Interviewer: The target is NAD(P)H-flavin reductase from Photorhabdus luminescens, with this sequence: TTLSCKVTSVEAITDTVYRVRLLPDSPFLFRAGQYLMVVMDERDKRPFSMASTPSEKEFIELHIGASELNLYAMAVMDRILDQKVINIDIPHGKAWFRKSSANPLLLIAGGTGFSYTRSILLTALEEQPKRHISMYWGGRESQHLYDLAELRLLTERYPNLKVIPVVEQSDNGWCGRTGTVLKAVLEDFGSLANYDIYIAGRFEMAKIARERFCSERDASADSMYGDAFEFI

The starting design is a 65-residue minibinder: MDKIVKASQEQLNIIREGERFAKVHDDKSQLEMALDALKKIENGTITEKELERVLFVMFKFSQKF

Modelled complex:
Amino acid sequence: TTLSCKVTSVEAITDTVYRVRLLPDSPFLFRAGQYLMVVMDERDKRPFSMASTPSEKEFIELHIGASELNLYAMAVMDRILDQKVINIDIPHGKAWFRKSSANPLLLIAGGTGFSYTRSILLTALEEQPKRHISMYWGGRESQHLYDLAELRLLTERYPNLKVIPVVEQSDNGWCGRTGTVLKAVLEDFGSLANYDIYIAGRFEMAKIARERFCSERDASADSMYGDAFEFI
Amino acid sequence: MDKIVKASQEQLNIIREGERFAKVHDDKSQLEMALDALKKIENGTITEKELERVLFVMFKFSQKF
Repeated sequence: TTLSCKVTSVEAITDTVYRVRLLPDSPFLFRAGQYLMVVMDERDKRPFSMASTPSEKEFIELHIGASELNLYAMAVMDRILDQKVINIDIPHGKAWFRKSSANPLLLIAGGTGFSYTRSILLTALEEQPKRHISMYWGGRESQHLYDLAELRLLTERYPNLKVIPVVEQSDNGWCGRTGTVLKAVLEDFGSLANYDIYIAGRFEMAKIARERFCSERDASADSMYGDAFEFI
Repeated sequence: MDKIVKASQEQLNIIREGERFAKVHDDKSQLEMALDALKKIENGTITEKELERVLFVMFKFSQKF
């Protein structure tokens, strides 16, 4: 379904990532973990995971990484800043949150893949607050884990939530995990047999995660979700 | 039958950005997809669905950090 949206806020949250909030002109429905398509023209639609939850009817939130290695997203930001109105096609994606399961959740995000896992995390905390959740979030440097303060506050409120930030390049003052999110998960879990796993990030990361989690940690492919899996 | 199409310059630039991203981050699967698409574009054999697929992958999975 194609909707016209007013851009209600734009915030630069890192040197390359923008938080954008949209208000569609019509009622909308989606499932946590789905994405929308920004309609640049009839034959040019650009996908963004929805970082807000389906229950947040006052806006849709996007995390847009716009840089020289993603000029496609830069053009979307240019239009947003210039026109403050965009058209979207909503909803899309098969890797949405499965609410009928009570299995512990493993949420794995790289960079702005956090938008995907954030929607799922917040929905699960709202609807299933006793469910065990482990959230792994990887970035290049500590500054790129742009919503870590929010996540830490959530761990204080929800005792069954664990948040494990991982940076690829240690900077001054970083005392946490280093390396890749996959390395951290493999170090921390001897078995993933009973986990529902949701993953968003670089393409190879998602591919290797499924291969290794299934072969080395007994994960079930039927309980692993991610947009990348439609392309592998 | 899937329609053969020509990629615009902007679409080519997006695929080459995705190739560069994949090289920087050692993303072998994304790199293979970018190179296959570029070859098909050069040979005039890429279909509309293949082009949409590769653009989706280059964009969605080239996250900056």

What is the site like?

Designer: It combines the target's aromatic Y35, Y72, F203 and F231 with P47 and charged residues such as R46, R202 and D227. Every structure and ranking here comes from computation, not experiment.

Interviewer: The first round makes two replacements in the binder, M33→Y and F59→V. What happens?

Designer: The pair ranks better and becomes the running best. In binder helix 2, Y33 rests against target F203, as methionine did. In helix 3, the smaller V59 keeps target P47 and Y72 but gives up R46 and F48. Neither replacement can take the credit alone.

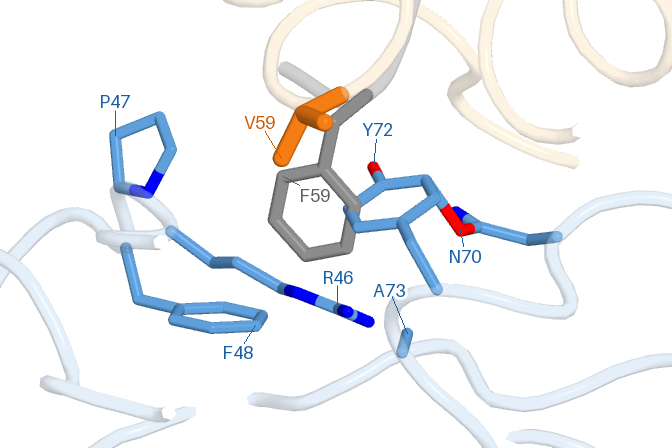
F59→V, with the old side chain gray, the new one orange, and target residues including P47 and Y72 blue. Dashes in these pictures mark polar contacts in a single prediction; the description keeps to bonds found in a majority of the models.

Interviewer: From there, what about Y33→L?

Designer: It ranks worse, so tyrosine stays. Leucine loses target F203 and finds no steady partner. I infer that this position needs more reach, and that a ring suits the neighbouring phenylalanine.

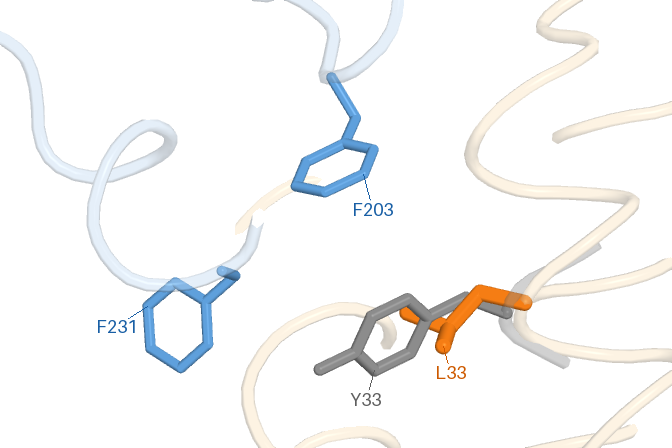
Y33→L beside target F203 and F231.

Interviewer: And R53→K with F65→P?

Designer: That also ranks worse, and both are dropped. Lysine still touches target F231 but lacks arginine's hydrogen bond to the E230 backbone. At the binder's tail, proline meets target R202 where phenylalanine met G139. Either replacement could be responsible.

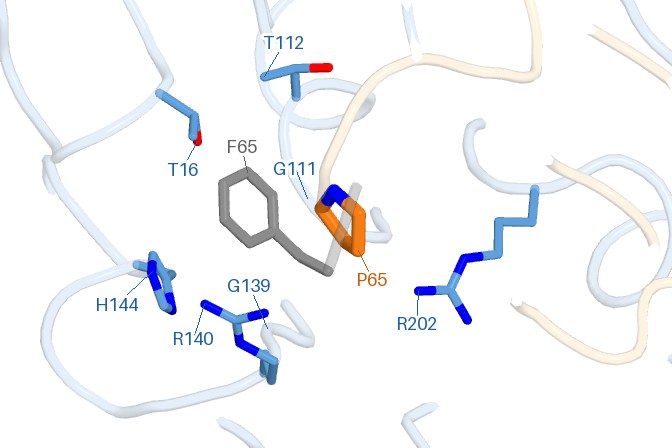
F65→P with target G139 and R202.

Interviewer: How do E17→W and K60→W fare?

Designer: They rank far worse, and neither is kept. In binder helix 1, W17 trades target L71 for L69, N70 and Y72. W60 remains against target Y35 and P47 and adds F48, but loses lysine's salt bridge to D227 and hydrogen bond to S49. One or both tryptophans may be too bulky.

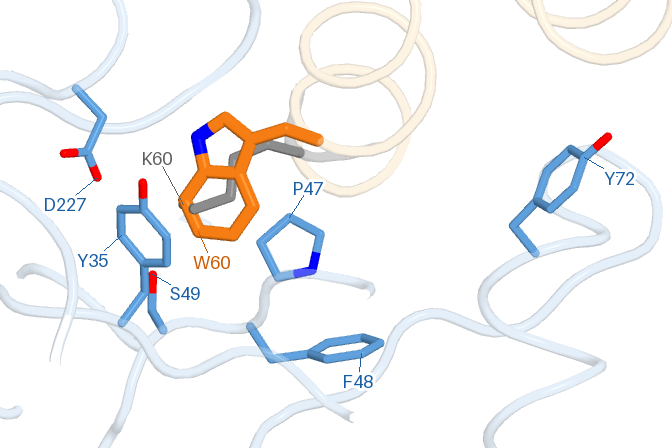
K60→W among target Y35, P47, S49 and D227.

Interviewer: What does E17→I do alone?

Designer: The ranking hardly moves, so the running best stands. Isoleucine keeps target L71 and adds L69, while binder R20 loses L69, perhaps an even exchange.

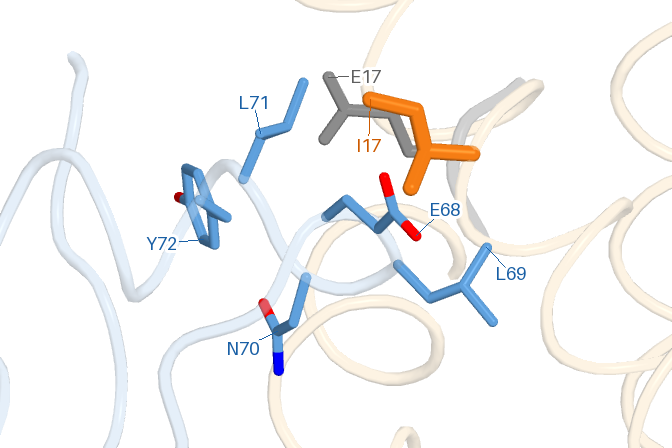
E17→I near target L69 and L71.

Interviewer: The next round combines E17→S and V59→L.

Designer: This ranks better, and both carry forward. The small serine touches target Y72 instead of L71. Leucine keeps valine's partners, target P47 and Y72, and may fill the space between them more snugly, though its effect isn't isolated.

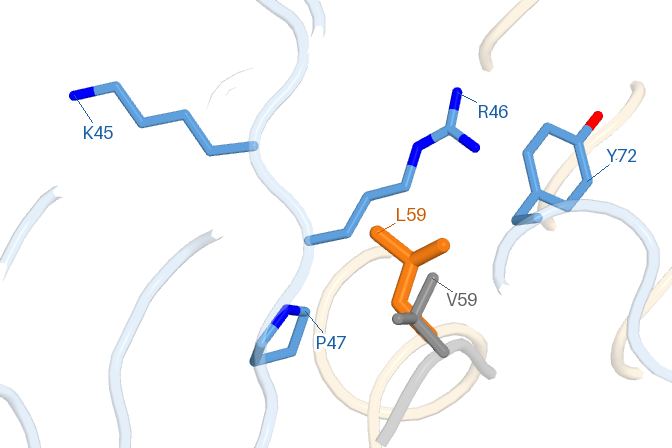
V59→L with target P47 and Y72.

Interviewer: What about F65→Q?

Designer: It ranks about level and isn't adopted. Glutamine stays against target R202 and exchanges G111 for G201, suggesting that the binder's last residue needn't be aromatic.

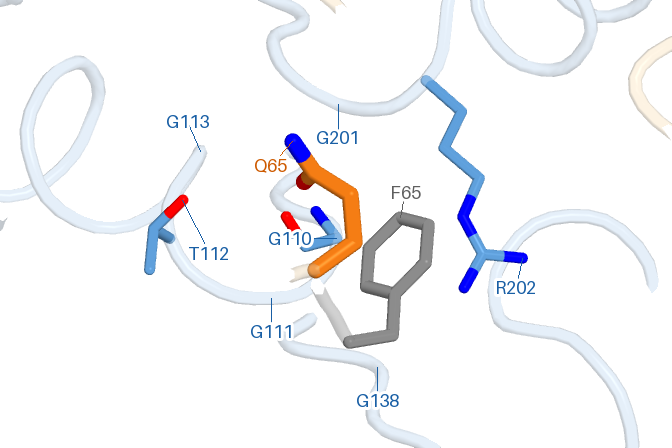
F65→Q near target G111, G201 and R202.

Interviewer: And F56→I together with K60→Q?

Designer: Again the ranking is about the same, so neither stays. In binder helix 3, I56 holds target F231 but lets go of Y35 and P47. Q60 still touches those two, and a hydrogen bond replaces the salt bridge to target D227. A positive charge there seems dispensable.

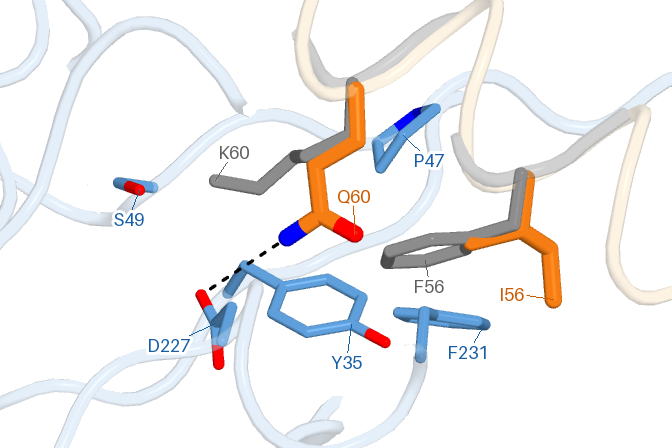
K60→Q and F56→I with target Y35, P47, D227 and F231.

Interviewer: Then come V24→E and R53→K.

Designer: They roughly tie with the running best, which is unchanged. Binder position 24, in helix 1, touches target L69 either way. Lysine again keeps target F231 and loses the bond to the E230 backbone, so that bond may not be essential.

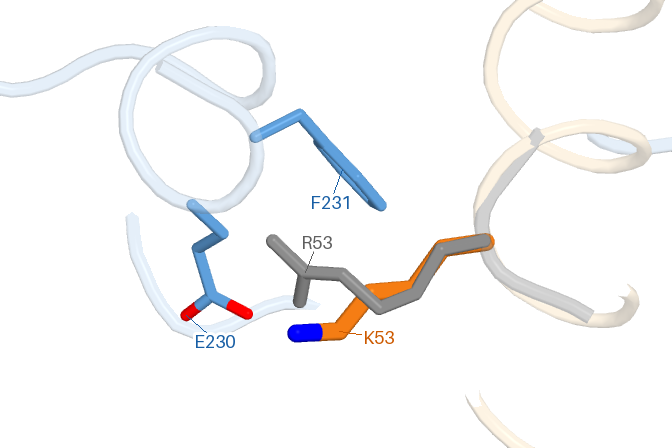
R53→K beside target E230 and F231.

Interviewer: How does K60→Y compare?

Designer: It ranks slightly better and is kept. Tyrosine preserves the contacts with target Y35, P47 and S49, adds F48, and hydrogen-bonds to D227 in place of the salt bridge. A single ring plausibly suits this partly aromatic surface.

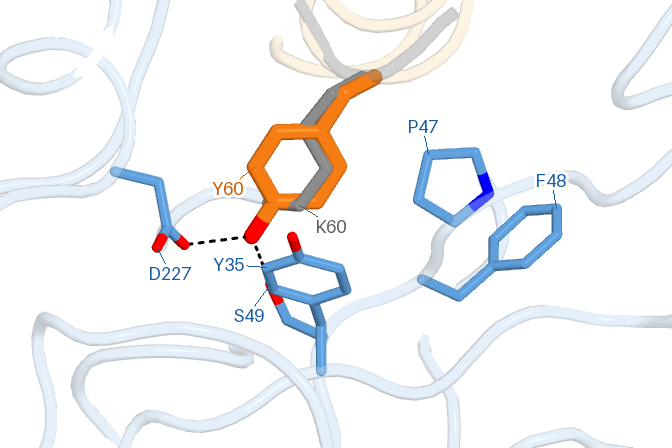
K60→Y among target Y35, P47, F48, S49 and D227.

Interviewer: What follows from E10→F and S29→A?

Designer: The design ranks slightly better, so both join the running best. In binder helix 1, glutamate's hydrogen bond to target Y72 gives way to a ring lying against Y72 and D44. In helix 2, alanine loses serine's side-chain bond to target E204 but retains the backbone bond and the packing against F203 and E204. Their separate contributions are unknown.

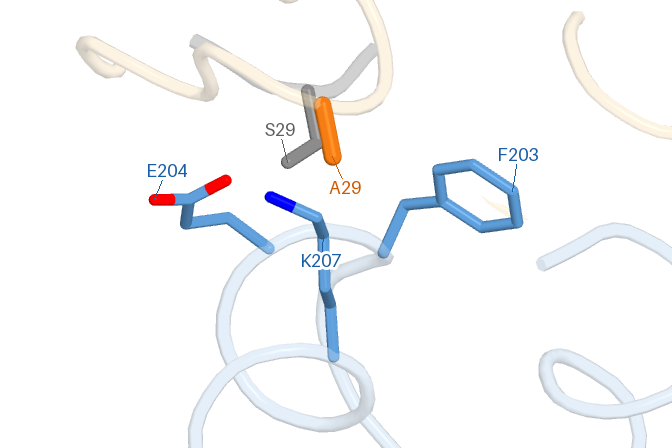
S29→A beside target F203, E204 and K207.

Interviewer: And A29→I?

Designer: Isoleucine ranks worse, and alanine remains. It reaches further, to target K207 and I232, but the backbone bond to E204 disappears. Binder D27 also loses its hydrogen bonds to the backbone of target F203 and E204. The branched side chain probably pushes that binder loop away.

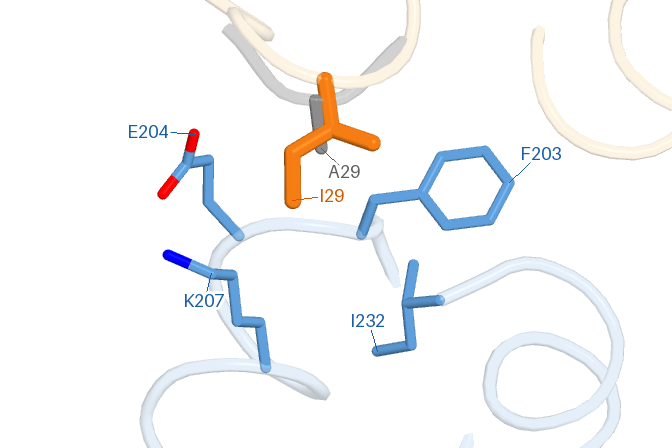
A29→I with target F203, E204, K207 and I232.

Interviewer: What about H25→Y with Y60→F?

Designer: Together they rank slightly better, and both are retained. At the end of binder helix 1, Y25 loses histidine's hydrogen bond to target R202 but still leans on it and adds L69. F60 keeps tyrosine's packing partners without bonding to target S49 or D227. The ring may therefore matter more than the hydroxyl, although the gain could come from either replacement.

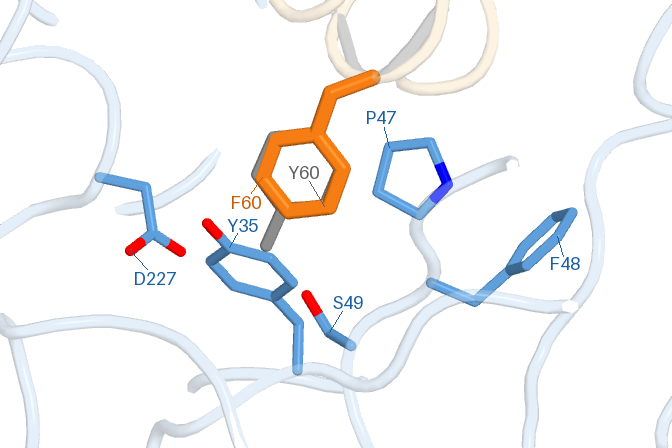
Y60→F among target Y35, P47, F48, S49 and D227.

Interviewer: How does a round with F21→Q and K64→Q go?

Designer: It ranks worse and is set aside. In binder helix 1, Q21 hydrogen-bonds to target R202, where the ring had rested, and touches L69. In the tail, Q64 leaves target G201 for T16 and bonds with S67 and T112. Meanwhile, binder F10, I14 and S17 each lose a contact with target Y72, which may outweigh the new bonds.

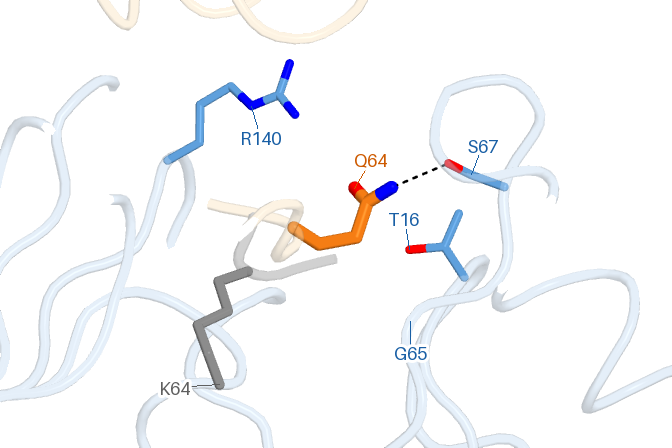
K64→Q near target T16 and S67, with the old binder laid onto the new pose.

Interviewer: And F10→K with F65→Q?

Designer: There is little change in rank, and neither is taken up. Lysine only grazes target Y72 and loses D44. Glutamine moves from target T16, G65 and S67 to R140, H144 and R202. The contacts don't explain the tie.

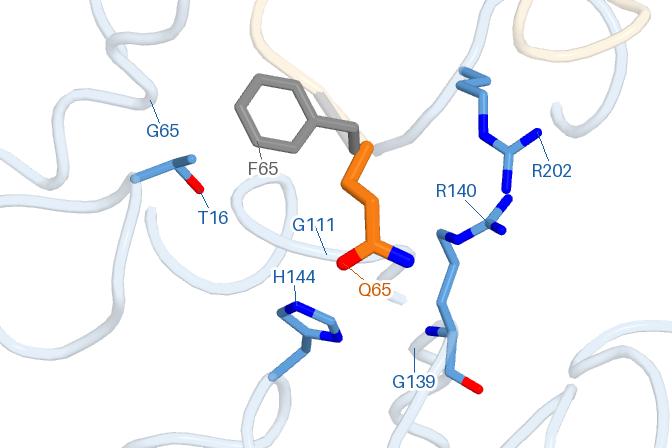
F65→Q with target T16, R140, H144 and R202.

Interviewer: Which design is best overall?

Designer: The one carrying E10→F, E17→S, H25→Y, S29→A, M33→Y, F59→L and K60→F. It ranks far better than the start, with a confidently predicted interface: MDKIVKASQFQLNIIRSGERFAKVYDDKAQLEYALDALKKIENGTITEKELERVLFVMLFFSQKF

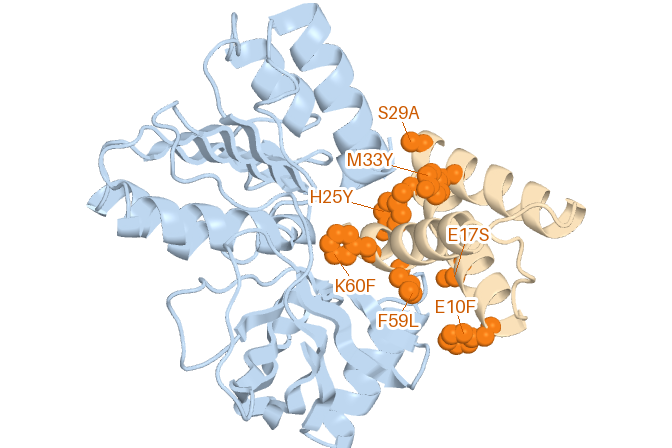
The final complex, with the target pale blue, the binder pale orange, and side chains that differ from the start as orange spheres.

Interviewer: So what does this target want from a binder?

Designer: The predictions favor a largely nonpolar face. Binder F56, V57, L59, F60 and F61 together cover target Y35, P47, Y72, F203 and F231, while binder F10, I14 and S17 gather around target Y72, and binder F21 and Y25 meet target R202.

Single replacements give the clearest guidance for the binder: tyrosine over leucine at 33, a tyrosine ring slightly over lysine at 60, and a small residue at 29, where the neighbouring D27 bonds to the target backbone. Phenylalanine at 60, serine at 17 and leucine at 59 are favored only as parts of pairs, and position 65 tolerates glutamine. The predictions argue against bulk at 29, tryptophans at both 17 and 60, and gaining polar bonds at the expense of contact with target Y72.